# Fitting a Nanobody to a Tox-SHH Domain Protein

The binder covers a largely helical surface of a Tox-SHH domain-containing protein from Candidatus Nucleicultrix amoebiphila, where charged side chains lie among aliphatic and aromatic ones. It is a 117-residue nanobody that reaches this surface with its three complementarity-determining regions (CDRs). All structures and outcomes here come from computational prediction, not measurement.

Target sequence: MGEYRHTGGHHVHAKKAFEGHINYDPKKGFSISNEYMKSLGIDHLKVTSTQRRLFGELAKSGKPNTLKEHTRIAVESLVSGGEGKLTYNQARNIVSKSLKSLKAANVKTPTTIPWNS

Starting nanobody: QVQLVESGGGLVQPGGSLRLSCAASRSISDVDYVGWYRQAPGKERESVASHTLFGTINYADSVKGRFTISRDNAKNTVYLQMNSLKPEDTAVYYCTTFSIDEEPRSWGQGTQVTVSS

Predicted structure:
């Protein structure tokens, strides 16, 4: 796990959420390698599919588009999309590292809801 | 801060059932996670059952099919129905909640479950 430029794979916080943010660099986005997901028995496509569904729900909910809501979605996408291969606490620990990376880069607010047009 | 009080523990014979309750001091309808952990003497605290805000439920493999987590948001109460109890289920059971924007997580005081002939 680490910066996308070293790991490839899955951006823990969806990179499309930060398109146009002056401080966001997707190559530095905290990510899980395809190798790591495969070692856990996690299908990357199911994780991404869960993310898309949850962002669709956020868009319909009327809730504000905040980093808090994106962090909730990141945790749930690993828990549900990972089909129980990660416990809630394990998923939360991974997402906490991603959140810390975003805050350290002064990326505190998403610019869009991903997959919402 | 949420205060949690567990109840419903006790001494039961193998094959018996218990229902644990966890009363919360305020609304739990919007917390990100509710769960049950247990700790046997000389062992680390382990996750038993969890329920996320998005409705995902997970169980430890050792309790699948025997234990059921549920919650009643109107009563601010989380339940753990424990059926087909085994001696290895003997532990102190803790209720816990977590919200993404809260540190630290909330824990109850625990309730003892003892399964012995």
């Amino acid at each position: 796990m680490g910066e996308y430029r070293h790991t490839g794979g899955h951006h823990v916080h969806a990179k499309k959420a930060f398109e146009g943010h002056i401080n966001y660099d997707p190559k530095k986005g905290f990510s899980i390698s395809n190798e790591y997901m495969k070692s856990l028995g996690i299908d990357h496509l199911k994780v991404t599919s869960t993310q898309r569904r949850l962002f669709g729900e956020l868009a319909k909910s009327g809730k504000p588009n905040t980093l808090k809501e994106h962090t909730r979605i990141a945790v749930e996408s690993l828990v549900s999309g990972g089909e129980g291969k990660l416990t809630y606490n394990q998923a939360r620990n991974i997402v906490s590292k991603s959140l810390k990376s975003l805050k350290a880069a002064n990326v505190k607010t998403p610019t869009t809801i991903p997959w919402n047009s | 801060q949420v205060q949690l009080v567990e109840s419903g523990g006790g001494l039961v014979q193998p094959g018996g059932s218990l229902r644990l309750s966890c009363a919360a001091s305020r609304s739990i309808s919007d917390v990100d996670y509710v769960g049950w952990y247990r700790q046997a003497p000389g062992k680390e605290r382990e996750s038993v059952a969890s329920h996320t805000l998005f409705g995902t439920i997970n169980y430890a493999d050792s309790v699948k099919g025997r234990f059921t987590i549920s919650r009643d948001n109107a009563k601010n109460t989380v339940y753990l129905q424990m059926n087909s109890l085994k001696p290895e289920d003997t532990a102190v059971y803790y209720c816990t909640t977590f919200s993404i924007d809260e540190e630290p997580r909330s824990w109850g005081q625990g309730t003892q479950v003892t399964v012995s002939s």

Numbering runs sequentially along each chain rather than by an antibody scheme. Each design is compared with the parent, the best sequence up to that point, and all mutations are in the binder.

## 1. T56R

With T56R in CDR2, predicted affinity falls. In the parent, Thr56 hydrogen-bonds to target Glu76 and rests against target Val79. Arginine could in principle pair with the glutamate, but the mutant cannot be placed reliably, suggesting that a short hydroxyl-bearing side chain fits better. Thr56 stays.

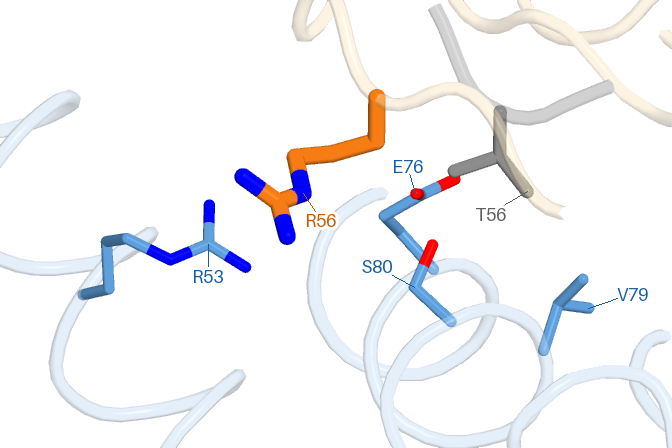
T56R, with the old side chain in gray, the new one in orange, and target Arg53, Glu76, Val79 and Ser80 in blue. Throughout, dashed lines are the polar contacts of just the one model drawn; the text follows the consensus of the predictions, so the two can differ.

## 2. F54I

The F54I design is predicted to bind far worse and is dropped. The binder's Phe54, in CDR2, lies against target Leu54, Arg72 and Glu76, whereas the mutant has no dependable binding mode. Isoleucine is also hydrophobic, so the ring's size and flat shape probably matter.

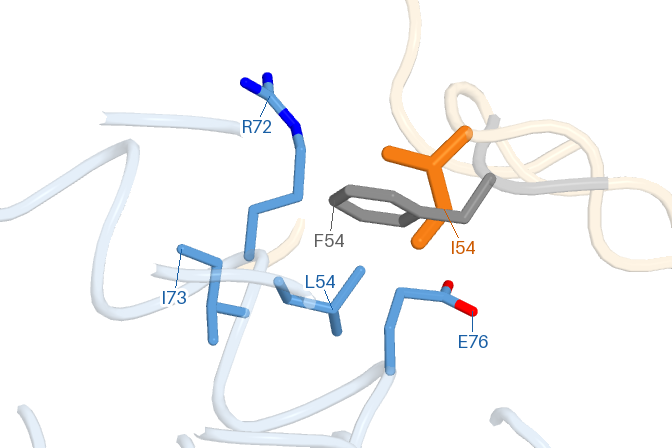
F54I among target Leu54, Arg72, Ile73 and Glu76.

## 3. F98Y

Computed binding holds about level with F98Y in CDR3. Either ring contacts target Tyr88 and Arg92, and binder Ile100 gains a contact with target Lys68. The added hydroxyl seems tolerated without contributing much, and the parent is unchanged.

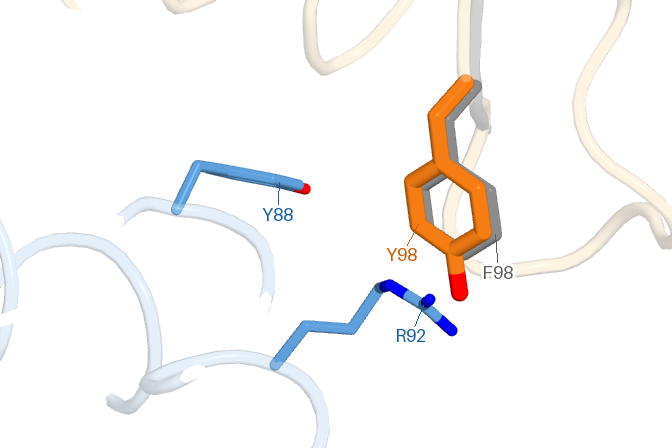
F98Y beside target Tyr88 and Arg92.

## 4. F98V

F98V leaves predicted affinity essentially unchanged. Valine still reaches target Tyr88 and Arg92, so a ring appears unnecessary here. Elsewhere, binder Phe54 and Ile100 pick up target Ile73 and Lys68, respectively, and binder Glu102 gains a backbone hydrogen bond with target Arg92. These additions bring no net benefit, and Phe98 stays.

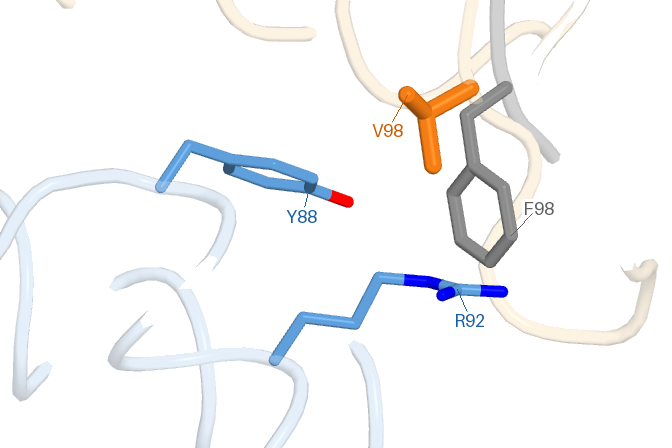
F98V beside target Tyr88 and Arg92.

## 5. L53S

Predicted affinity rises with L53S in CDR2. Leucine only grazes target Arg72, whereas serine hydrogen-bonds to it, and the neighboring binder Phe54 gains contact with target Ile73. A small hydroxyl group plausibly suits arginine's charged tip better than a hydrocarbon does. This design becomes the parent.

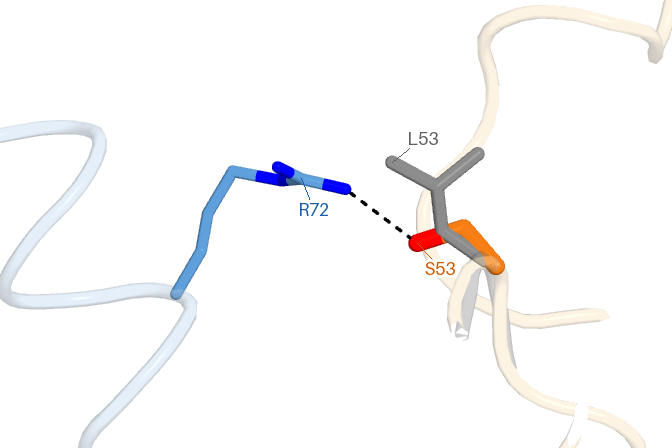
L53S next to target Arg72.

## 6. I100W

I100W in CDR3 sends computed binding sharply down. The parent's Ile100 sits against target Thr71 and Arg72, but with tryptophan no convincing complex emerges. The indole may be too bulky to lie against this helix, and the mutation is discarded.

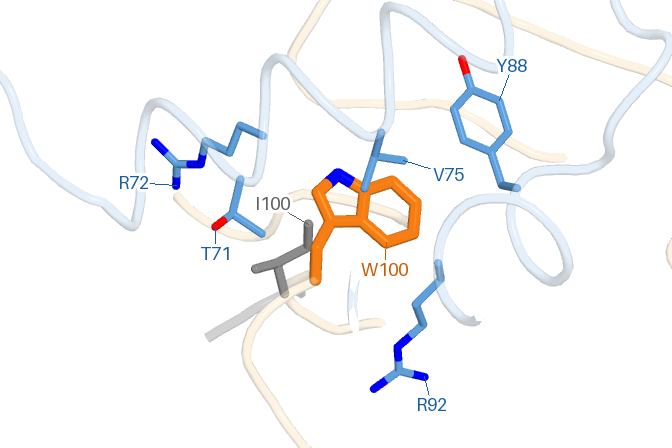
I100W with target Thr71, Arg72, Val75, Tyr88 and Arg92.

## 7. F54Y

With F54Y, predicted affinity falls steeply. Binder Phe54 now contacts target Leu54, Arg72, Ile73 and Glu76, and adding a single hydroxyl leaves the nanobody's placement uncertain. The site may lack room for that group or fail to compensate for stripping away its water. Phenylalanine is retained.

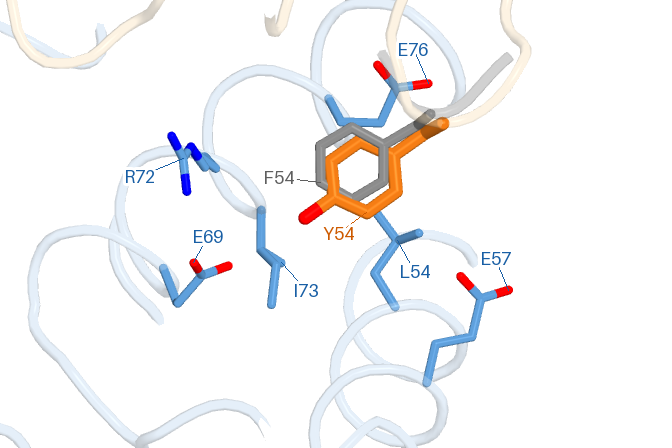
F54Y among target Leu54, Glu57, Glu69, Arg72, Ile73 and Glu76.

## 8. F54G

F54G is predicted to bind much worse than the parent and is set aside. Glycine removes the ring that lay against target Leu54, Arg72, Ile73 and Glu76, and no reliable pose remains. Lost packing is the likely cause, perhaps compounded by a more flexible loop.

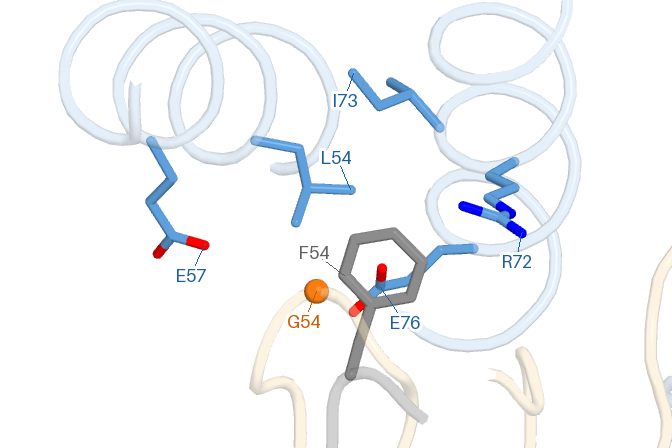
F54G with target Leu54, Glu57, Arg72, Ile73 and Glu76.

## 9. F54K

Computed binding goes far down with F54K. Lysine might seem a partner for target Glu76, but the model finds no trustworthy arrangement. A flexible, charged chain is probably a poor substitute for a ring against target Leu54 and Ile73. The parent stands.

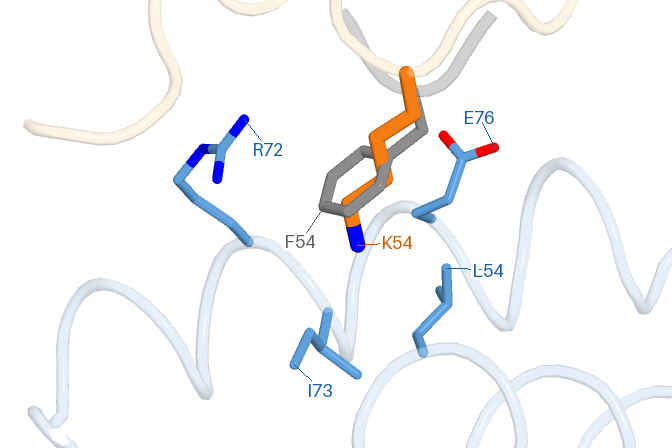
F54K laid onto the parent's pose, with target Leu54, Arg72, Ile73 and Glu76.

## 10. N58S

N58S in CDR2 lowers predicted affinity and is not kept. Asparagine brushes target Val79 and Gly84, while serine brushes only Val79. Elsewhere, binder Thr56 loses contact with target Ser80, and binder Arg105 comes close to the similarly charged target Arg92. The marginal contacts at position 58 explain little, so the cost may be indirect.

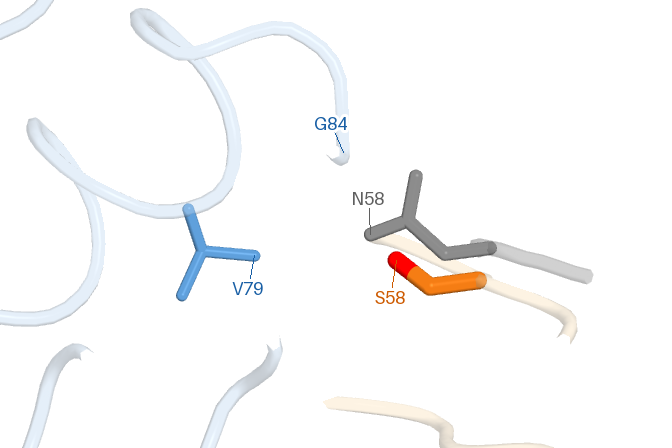
N58S near target Val79 and Gly84.

## 11. D101T

The D101T design is predicted to bind far worse. In the parent's CDR3, Asp101 lies against target Lys68 and forms a salt bridge with it. Neutral threonine cannot supply that pairing, and the complex becomes poorly defined, which suggests that the negative charge matters. Asp101 stays.

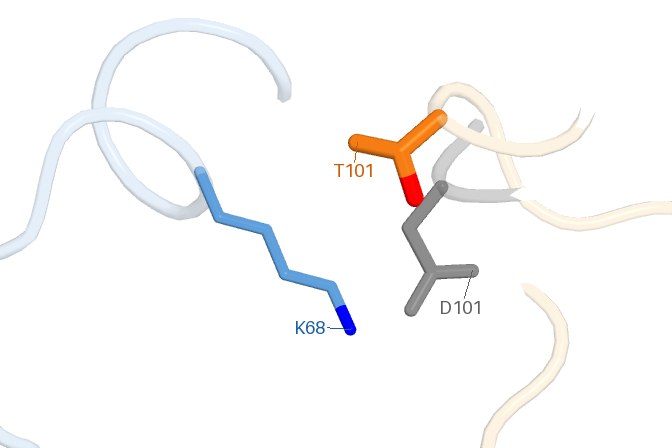
D101T beside target Lys68.

## 12. R105E

With R105E in CDR3, computed binding goes up. Arginine touches and hydrogen-bonds to target Asn89, whereas glutamate forms a salt bridge with target Arg92. Asn89 finds a new hydrogen-bond partner in the binder's framework residue Tyr37. Reversing the charge probably turns a potential repulsion into an attraction, and R105E joins L53S in the parent.

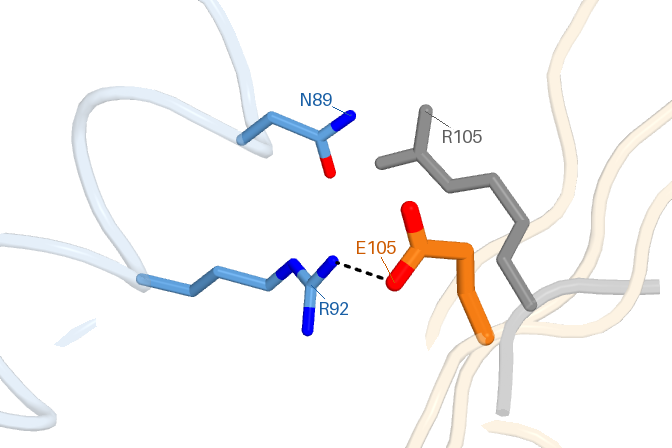
R105E with target Asn89 and Arg92.

## 13. T52Y

Predicted affinity falls a long way with T52Y in CDR2. Thr52 hydrogen-bonds to target Glu76 while touching target Tyr88, and the mutant cannot be positioned with confidence. Tyrosine keeps a hydroxyl but carries it much farther out, on a ring that likely crowds the site. Threonine is kept.

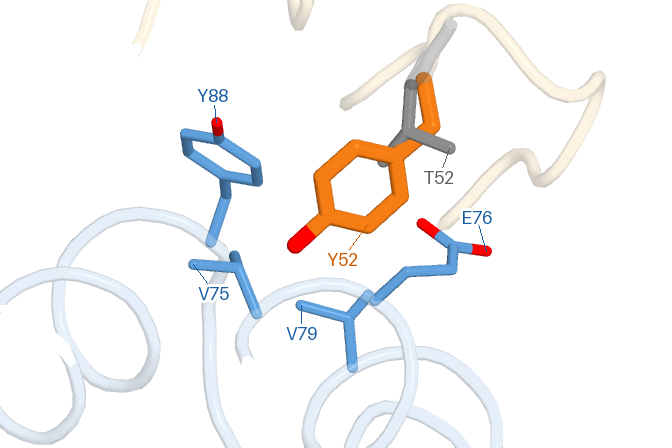
T52Y laid onto the parent's pose, with target Val75, Glu76, Val79 and Tyr88.

## 14. I100L

I100L is predicted to bind about as well as the parent. Isoleucine here contacts target Thr71, and leucine reaches both Thr71 and Arg72. That arginine gains a salt bridge with binder Asp101 but loses its hydrogen bond to binder Ser53. The changes may offset each other, and Ile100 remains.

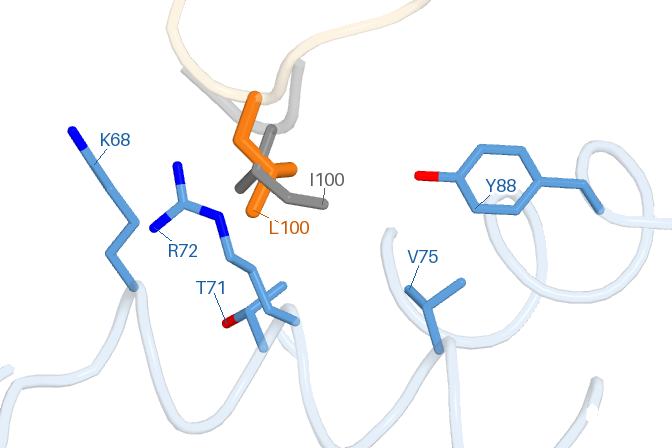
I100L with target Lys68, Thr71, Arg72, Val75 and Tyr88.

## 15. F98W

F98W brings computed binding steeply down and is rejected. The parent's contacts with target Tyr88 and Arg92 give way to an uncertain pose. Since valine and tyrosine were both tolerated in an earlier parent, the wider double ring probably exceeds the available space.

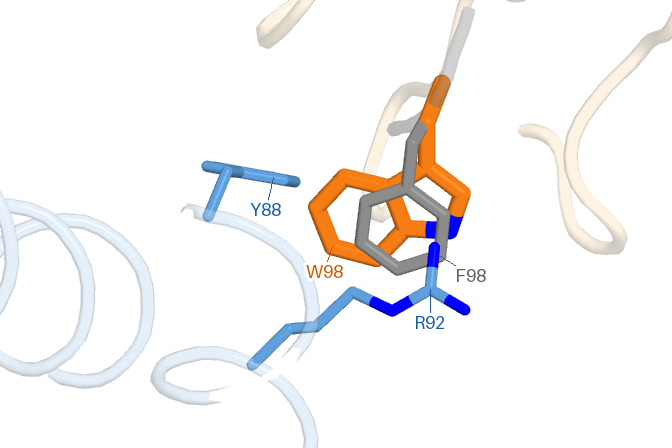
F98W beside target Tyr88 and Arg92.

## 16. F54E

With F54E, the nanobody is predicted to bind much worse. No credible binding mode replaces the ring's packing against target Leu54, Arg72, Ile73 and Glu76. Repulsion from Glu76 may contribute, but lysine also fared badly, so losing a well-fitted nonpolar ring is the simpler explanation. Binder Phe54 stays.

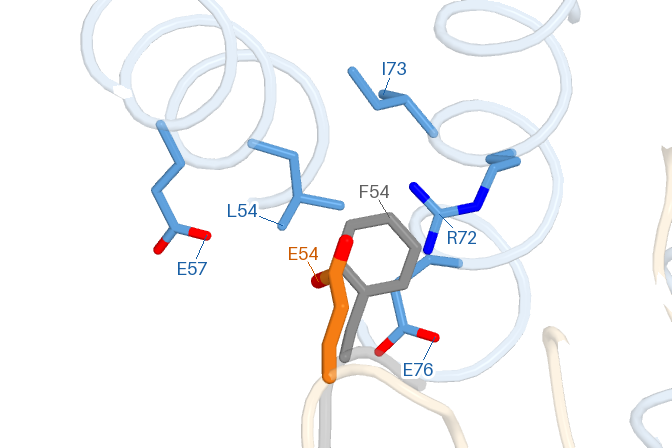
F54E laid onto the parent's pose, with target Leu54, Glu57, Arg72, Ile73 and Glu76.

## 17. P104E

Predicted affinity rises with P104E in CDR3, and the mutation is carried forward. Neither residue makes a consistent target contact, so direct interactions do not explain the gain. Binder Asp101 trades its packing and salt bridge with target Lys68 for a backbone hydrogen bond, and forms a salt bridge with target Arg72. That arginine loses its hydrogen bond to binder Ser53. Removing proline may let the loop settle differently, or the added negative charge may suit this basic patch.

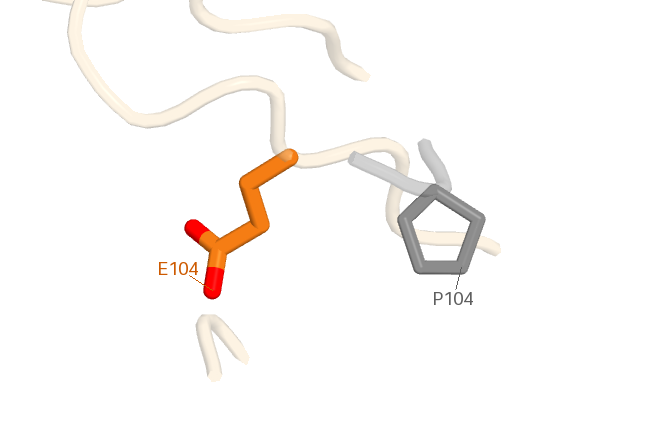
P104E with the old binder laid onto the new pose and no target residue near enough to draw.

## 18. D32W

Computed binding goes down sharply with D32W in CDR1. Asp32 rests against target Arg72 and forms a salt bridge with it, while the mutant has no well-defined placement. Lost charge and added bulk could both be responsible, and the parent is retained.

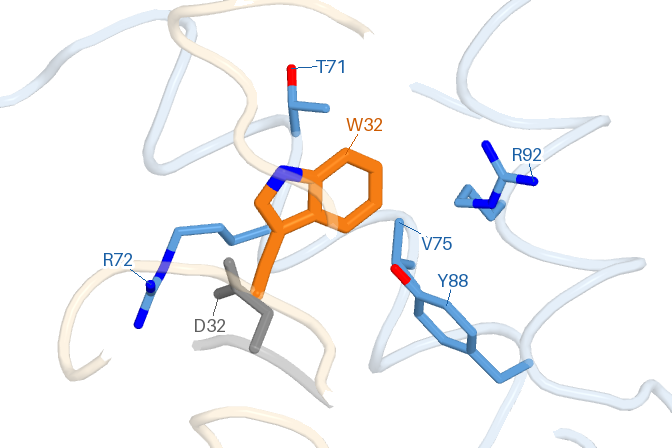
D32W with target Thr71, Arg72, Val75, Tyr88 and Arg92.

## What the target wants from a binder

The best design carries L53S/P104E/R105E. It is predicted to bind far better than the starting nanobody, and its interface is modelled with confidence.

Final sequence: QVQLVESGGGLVQPGGSLRLSCAASRSISDVDYVGWYRQAPGKERESVASHTSFGTINYADSVKGRFTISRDNAKNTVYLQMNSLKPEDTAVYYCTTFSIDEEEESWGQGTQVTVSS

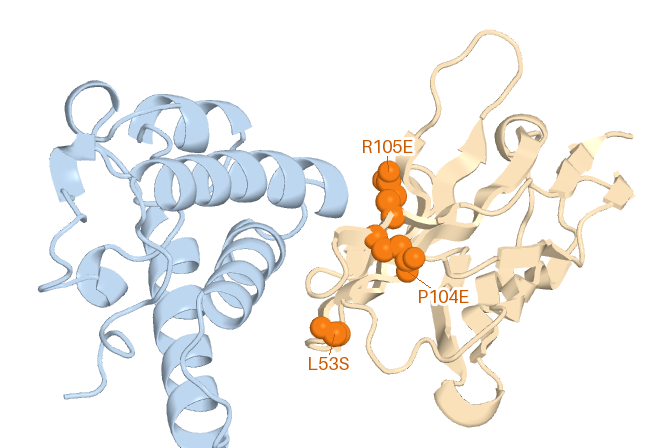
The final complex, with the target in pale blue, the binder in pale orange and side chains that differ from the start as orange spheres.

The predictions favor a closely fitted CDR2, with phenylalanine at binder position 54 against target Leu54, Arg72 and Glu76. Small polar residues suit its flanks: Thr52 and Thr56 hydrogen-bond to target Glu76, and serine is preferred to leucine at 53, although its hydrogen bond is absent from the final complex. At 58, asparagine fares better than serine.

They also favor acidic residues facing the target's basic side chains. Binder Asp32 and Asp101 pair with target Arg72, and binder Glu105 with target Arg92, while binder Glu104 appears to help indirectly. Binder Tyr33 and Tyr37 contact target Tyr88 and Asn89, respectively, but neither was varied.

Binder positions 98 and 100 allow some latitude in packing: phenylalanine, tyrosine or valine at 98, and isoleucine or leucine at 100. The predictions argue against replacing binder Phe54, neutralizing Asp101, or introducing large side chains at 32, 52 and 56 or tryptophan at 98 and 100.